Student: How does a binder grip a surface made mostly of loops, where small hydrophobic patches lie among polar side chains and exposed backbone? The target is a DUF2190 family protein from Bradyrhizobium, possibly a single domain of it, and the minibinder has 92 residues.

Target: MAALSNLVNITARLADISAASTAYVASPVTGKLYSASSCLQGGITGSDCTWSMTINGVAVANSTVTVTASGSAAGDVDSIDFGQFDPPLVNKGDTLGFVSAGESSTTAAAQFSAVVRV

Starting binder: FNSSNRALTLEEAKELIEELRRLGKTELADLMEEALRKALEEGEYSKSIMFKVGEAAAKAFKDEKEANELAYALNGFRSAVSEIAEEKRRAQ

Here is the predicted structure of the unmutated complex.
Amino acid sequence: MAALSNLVNITARLADISAASTAYVASPVTGKLYSASSCLQGGITGSDCTWSMTINGVAVANSTVTVTASGSAAGDVDSIDFGQFDPPLVNKGDTLGFVSAGESSTTAAAQFSAVVRV
Amino acid sequence: FNSSNRALTLEEAKELIEELRRLGKTELADLMEEALRKALEEGEYSKSIMFKVGEAAAKAFKDEKEANELAYALNGFRSAVSEIAEEKRRAQ
């Protein structure tokens, strides 16, 4: 029995993380949603924005992540670790959602990563 | 962290539906009841109904704490429906 779990990285992209929008992607595996992160493709200005996750449209508790506008730039990562909160089950074929909110004065794309532990 | 994401038992899932109905969240409760019925009777896990559950839940409570507690419960419900549907399929 291995000391390490198999980790599967599932990616999605939002064209504008600084406004209300959603990206969906299917999980190819069954496992526990271990963590998730956003990586800015450009800086945002004005107000901070947030994102959170859904599984088949159902919100994941305590999944809200703040993306700080001040000092932001391409390559900035913001993440959340679900391992401390009894991570939710994801079944193969479930749709993961990344839901952003905000009213930044600058449009910025973001790449998202969800890590499912098999 | 207020609750666990573990799958609910069937009894817990039914209790959640009844509680939401008592709180006046009738649309949400009806959707959940149909999702559970399809799992129990047909062995069907309906993603389309689950999306509707999520949409109704997002509008159910304005208070952030209540919304977060509901999110935990519904993730347990979603997992319960999936497990129940699988059990029904295996029994057929």

Tutor: It has to cover those patches while giving the buried polar groups partners. All structures and changes in binding here are computed, not measured.

Student: Take the binder substitutions F1L, N5M and Y45R. F1 has no steady contact, N5 hydrogen-bonds to target D86 and rests on P88, and Y45 hydrogen-bonds to target N56. Better, worse or a tie?

Tutor: Predicted to be worse. M5 lies against target D86 and P87 and makes a backbone bond to K32, while R45 reaches K92 and forms a salt bridge with D94. But binder helix 4 loses contacts with target A59 and A61, which the gains may not repay.

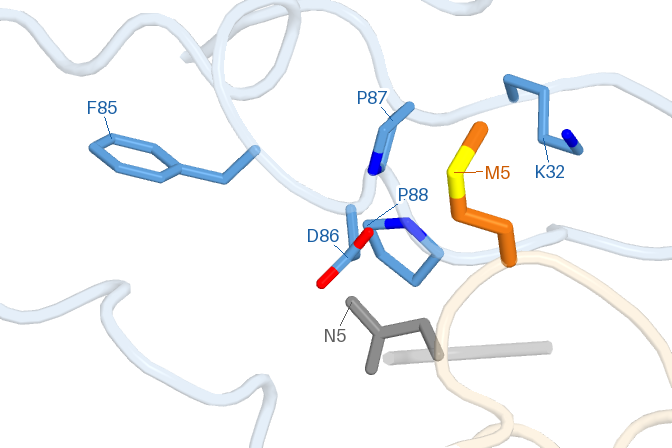
N5M near target K32, D86, P87 and P88, with the old side chain gray, the new one orange and target residues blue. In every panel, a dashed line is a polar contact in that particular model; the description keeps to bonds found in a majority of the models.

Student: How would you rate F1T with F51S? F51, in helix 3, packs against target Y24, N56, G57 and T95.

Tutor: Very harmful, most likely. S51 keeps a backbone hydrogen bond to target N56 but none of the packing. Position 1 still makes no steady contact, so the missing ring is the probable cause.

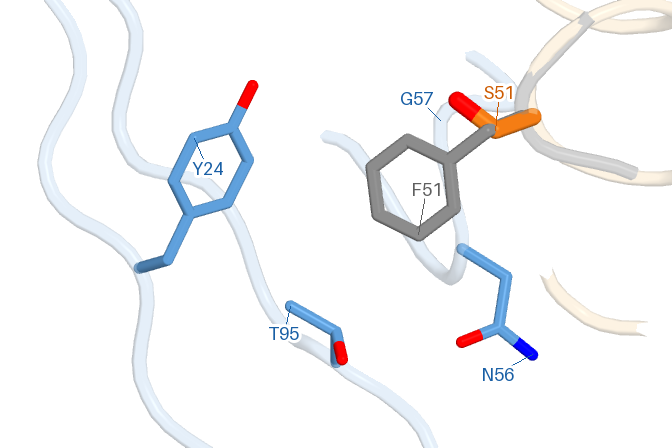
F51S with target Y24, N56, G57 and T95.

Student: With G54K, E55D and R78Y, is the complex more or less stable? Binder G54 and E55 graze target G57. R78 lies on target I55, bonds to the L89 backbone and pairs with D94.

Tutor: Far less stable in the prediction, with no reliable binding arrangement. Tyrosine cannot make the salt bridge, and lysine may crowd the space glycine leaves, but the effects can't be separated.

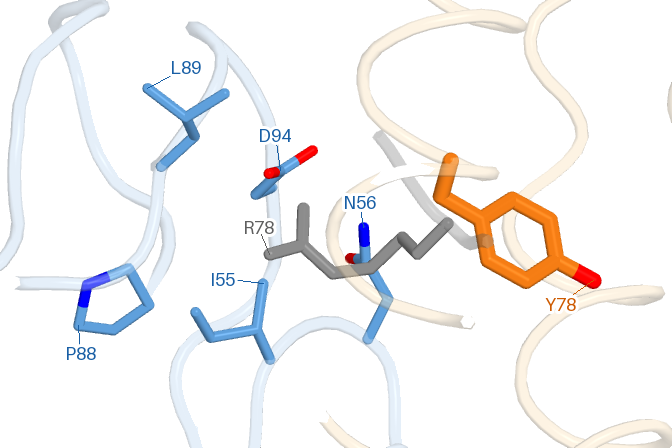
R78Y with target I55, L89 and D94.

Student: Do F51R and Y72L improve affinity? Besides the F51 ring, this replaces a tyrosine that covers target A61 and hydrogen-bonds to N62.

Tutor: No, predicted affinity is much poorer, and the binder's placement is uncertain. A charge may sit badly in the ring's spot, and leucine has no hydroxyl to offer target N62.

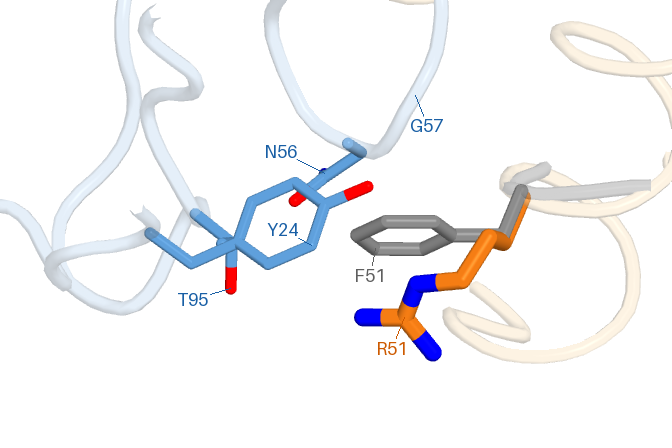
F51R, laid onto the earlier design's pose, with target Y24, N56, G57 and T95.

Student: Does the K47R, F51L variant bind more or less avidly? K47 touches target N56 and hydrogen-bonds to G93 and T95, both also near the patch under F51.

Tutor: Much less avidly, as modelled. R47 gains a salt bridge to target D94 but loses T95. L51 touches only N56, and binder M50 comes away from target N56 and V58. Hydrophobicity alone seems a poor replacement for a broad ring, though R47 may share the blame.

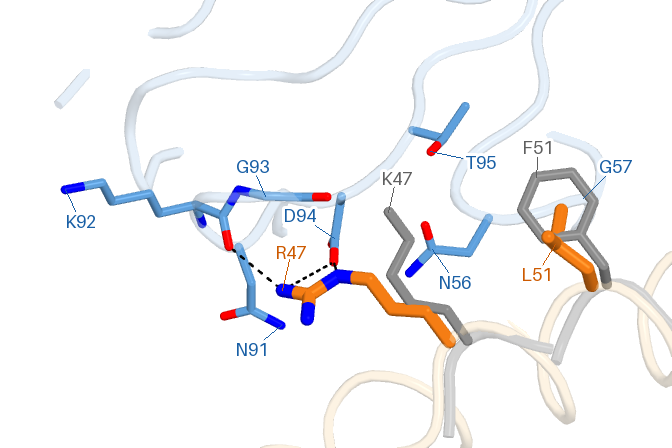
K47R and F51L with target N56, G93, D94 and T95.

Student: How would you tag N68D with A73W? N68 rests on target A61 and bonds to both the backbone and side chain of N62. A73 has no steady contact.

Tutor: Worse, by prediction. D68 keeps only the backbone bond, and W73 finds no partner. Aspartate accepts hydrogen bonds but cannot donate them as the amide does, which may matter here.

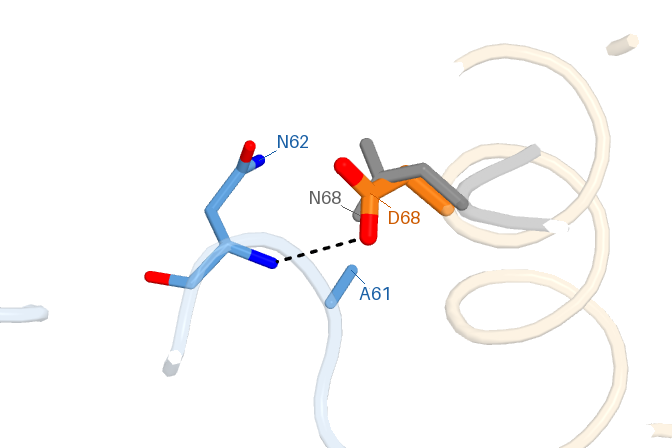
N68D with target A61 and N62.

Student: What is your rating of F1M with S79R? Binder S79 sits against target L89, and F1 is free.

Tutor: Probably beneficial, and this becomes the parent sequence. R79 also packs on target L89, perhaps covering more of it with its long stem. M1 makes no steady contact, and binder S4 loses its bond to target D86, so the contacts don't clearly explain the gain.

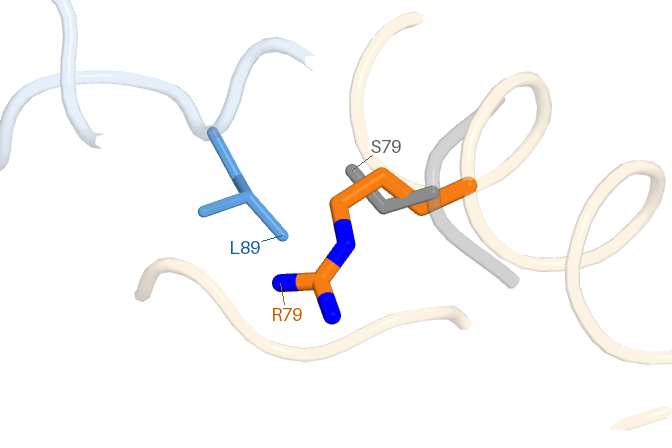
S79R with target L89.

Student: What happens to stability with N68A and S82F? N68 holds target A61 and N62, and S82 hydrogen-bonds to target N91.

Tutor: The complex is expected to be less stable. A68 only brushes target A61, and F82 trades its hydrogen bond for packing on N91. Losing the bonds to N62 is a plausible cost.

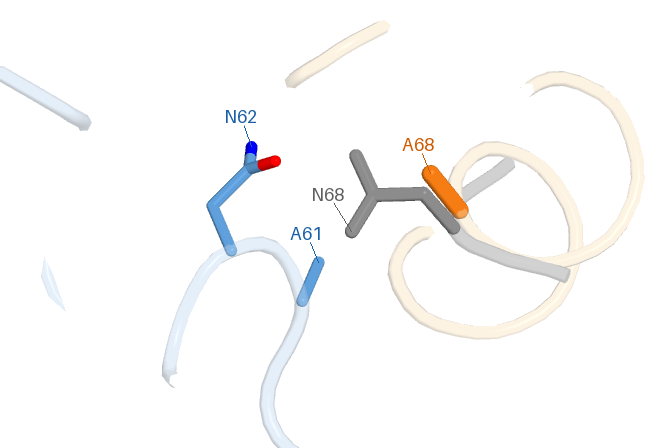
N68A with target A61 and N62.

Student: Do N5T, F51Q and Y72Q beat the parent's affinity? Here N5 touches target P88, F51 covers its usual patch, and Y72 contacts target A61, N62 and the F85 backbone.

Tutor: No, the computed affinity is far poorer, and no convincing complex emerges. Glutamine can hydrogen-bond, but presumably cannot supply the flat surface of either ring.

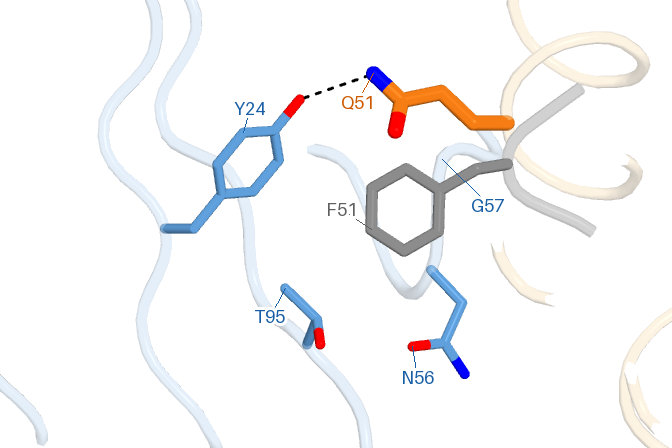
F51Q with target Y24, N56, G57 and T95.

Student: How avidly does L74M, R78Y, R79L bind? L74 skims target V58, R78 contacts target I55, L89 and D94, and R79 lies on L89.

Tutor: Far less avidly, the prediction says. Y78 keeps target I55 and L89 but loses the D94 salt bridge, while M74 and L79 touch what their predecessors did. Binder M50, F51 and S82 also lose contacts. The lost charge pair is a reasonable suspect.

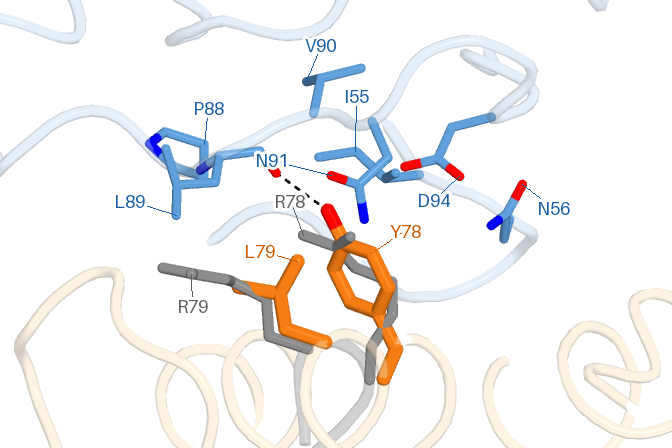
R78Y and R79L with target I55, L89, N91 and D94.

Student: Where do E55R and R79K fall? Binder E55 hardly reaches target G57, and R79 packs against target L89.

Tutor: They are predicted to be much worse. R55 and K79 make the same contacts as before, so the interface offers no explanation. The charge reversal at 55 might matter, but that is a guess.

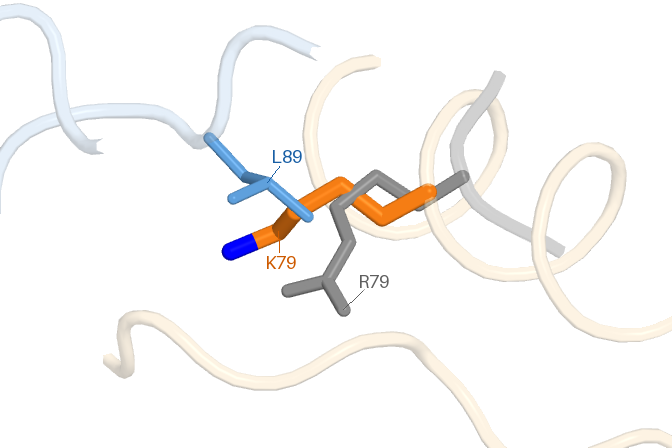
R79K with target L89.

Student: Rate N75Q, A80L and S82Y. N75 bonds to the backbone of target A59, A80 has no steady partner, and S82 bonds to target N91.

Tutor: Most likely beneficial, and all three join the parent sequence. Q75 bonds to the backbone of both target V58 and A59, perhaps thanks to its extra length. Y82 packs on target N91, L80 stays free, and binder S4 regains target D86. No single substitution can take the credit.

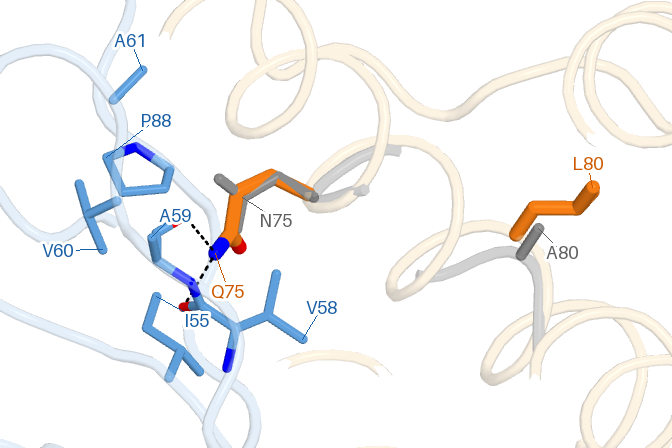
N75Q and A80L with target I55, V58, A59 and A61.

Student: Would N5V, N68H and Y72V make the complex more or less stable? N5 bonds to target D86, while N68 and Y72 both engage target A61 and N62.

Tutor: Much less stable, as computed, and without a trustworthy pose. Valine side chains cannot hydrogen-bond, and histidine has a different shape from asparagine, so two polar attachments may fail together.

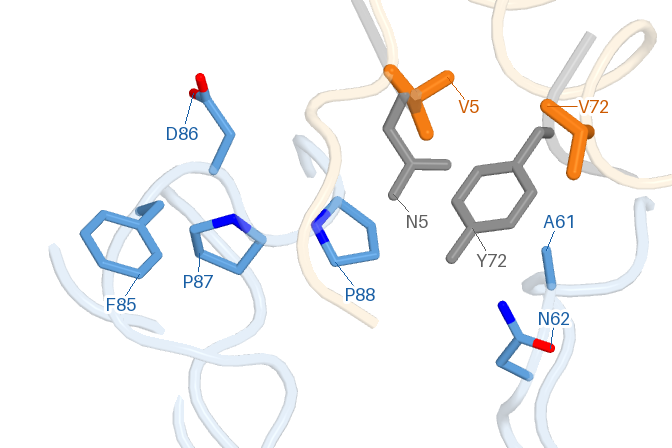
N5V and Y72V with target A61, N62, D86 and P88.

Student: Is affinity better with R6K, G54S and L74Y? All three old residues make only glancing contact: R6 with target D86, G54 with G57 and V58, and L74 with V58.

Tutor: No, it is predicted to be far poorer. K6 and Y74 remain marginal, yet S54 packs on target G57 and V58 and bonds to the G57 backbone. Binder M50 loses target N56, and S4 loses D86. Even a small side chain at 54 may wedge the surfaces apart.

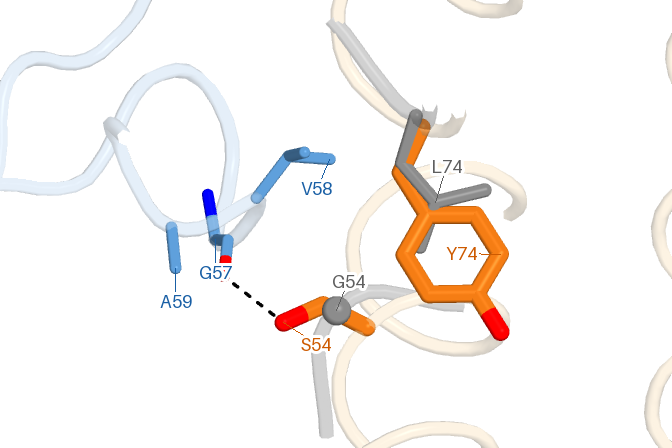
G54S and L74Y with target G57, V58 and A59.

Student: More or less avid with Y45R and K47S? Y45 bonds to target N56, and K47 touches it while bonding to G93 and T95.

Tutor: Far less avid in the model. R45 has no steady partner this time, and S47 keeps only the packing on target N56. Serine is probably too short to reach G93 and T95.

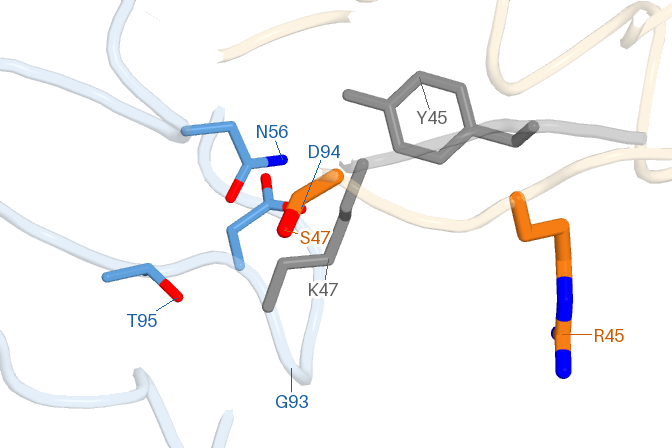
K47S and Y45R with target N56, G93, D94 and T95.

Student: What tag do Y45F and L70I get? Y45 has that bond to target N56, and L70 has no steady contact.

Tutor: A predicted tie, so the parent stays. F45 just grazes target N56 and D94, and I70 remains free. Binder N5 and Q75 gain some packing as S4 loses its bond. The hydroxyl at 45 appears dispensable.

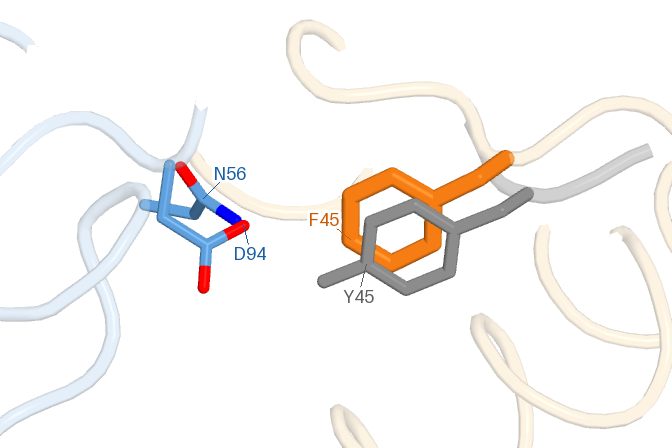
Y45F with target N56 and D94.

Student: Which design comes out best overall?

Tutor: The one carrying F1M, N75Q, S79R, A80L and S82Y. It is predicted to bind better than the start, with a confidently modelled interface.

Its sequence: MNSSNRALTLEEAKELIEELRRLGKTELADLMEEALRKALEEGEYSKSIMFKVGEAAAKAFKDEKEANELAYALQGFRRLVYEIAEEKRRAQ

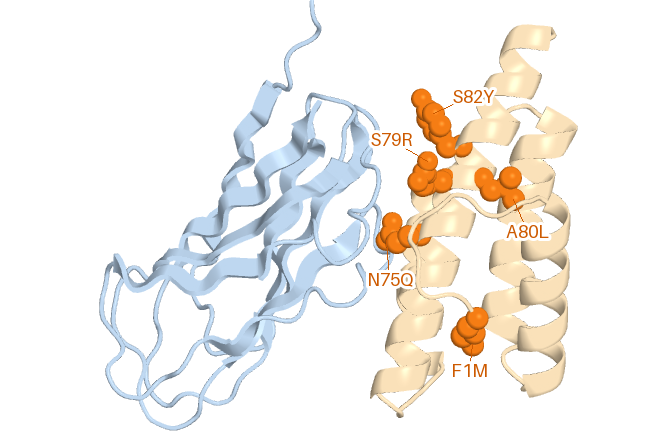
The whole final complex, with the target pale blue, the binder pale orange and the side chains that differ from the start as orange spheres.

Student: So what does this target want from a binder?

Tutor: The predictions favor phenylalanine at binder position 51, spread over target Y24, N56, G57 and T95, with K47 reaching G93 and T95 and R78 pairing with D94. They favor N68 and Y72 against target A61 and N62, and N5 beside D86. The improved design adds a longer amide at 75 for the target's exposed backbone, arginine at 79 over L89, despite the like charge of nearby K32, and tyrosine at 82 on N91.

They disfavor replacing the ring at 51, shortening 47, removing the charge at 78 or adding a side chain at 54. Since the substitutions come in groups, each preference is an inference, and an extra hydrogen bond or salt bridge is no guarantee of better predicted binding.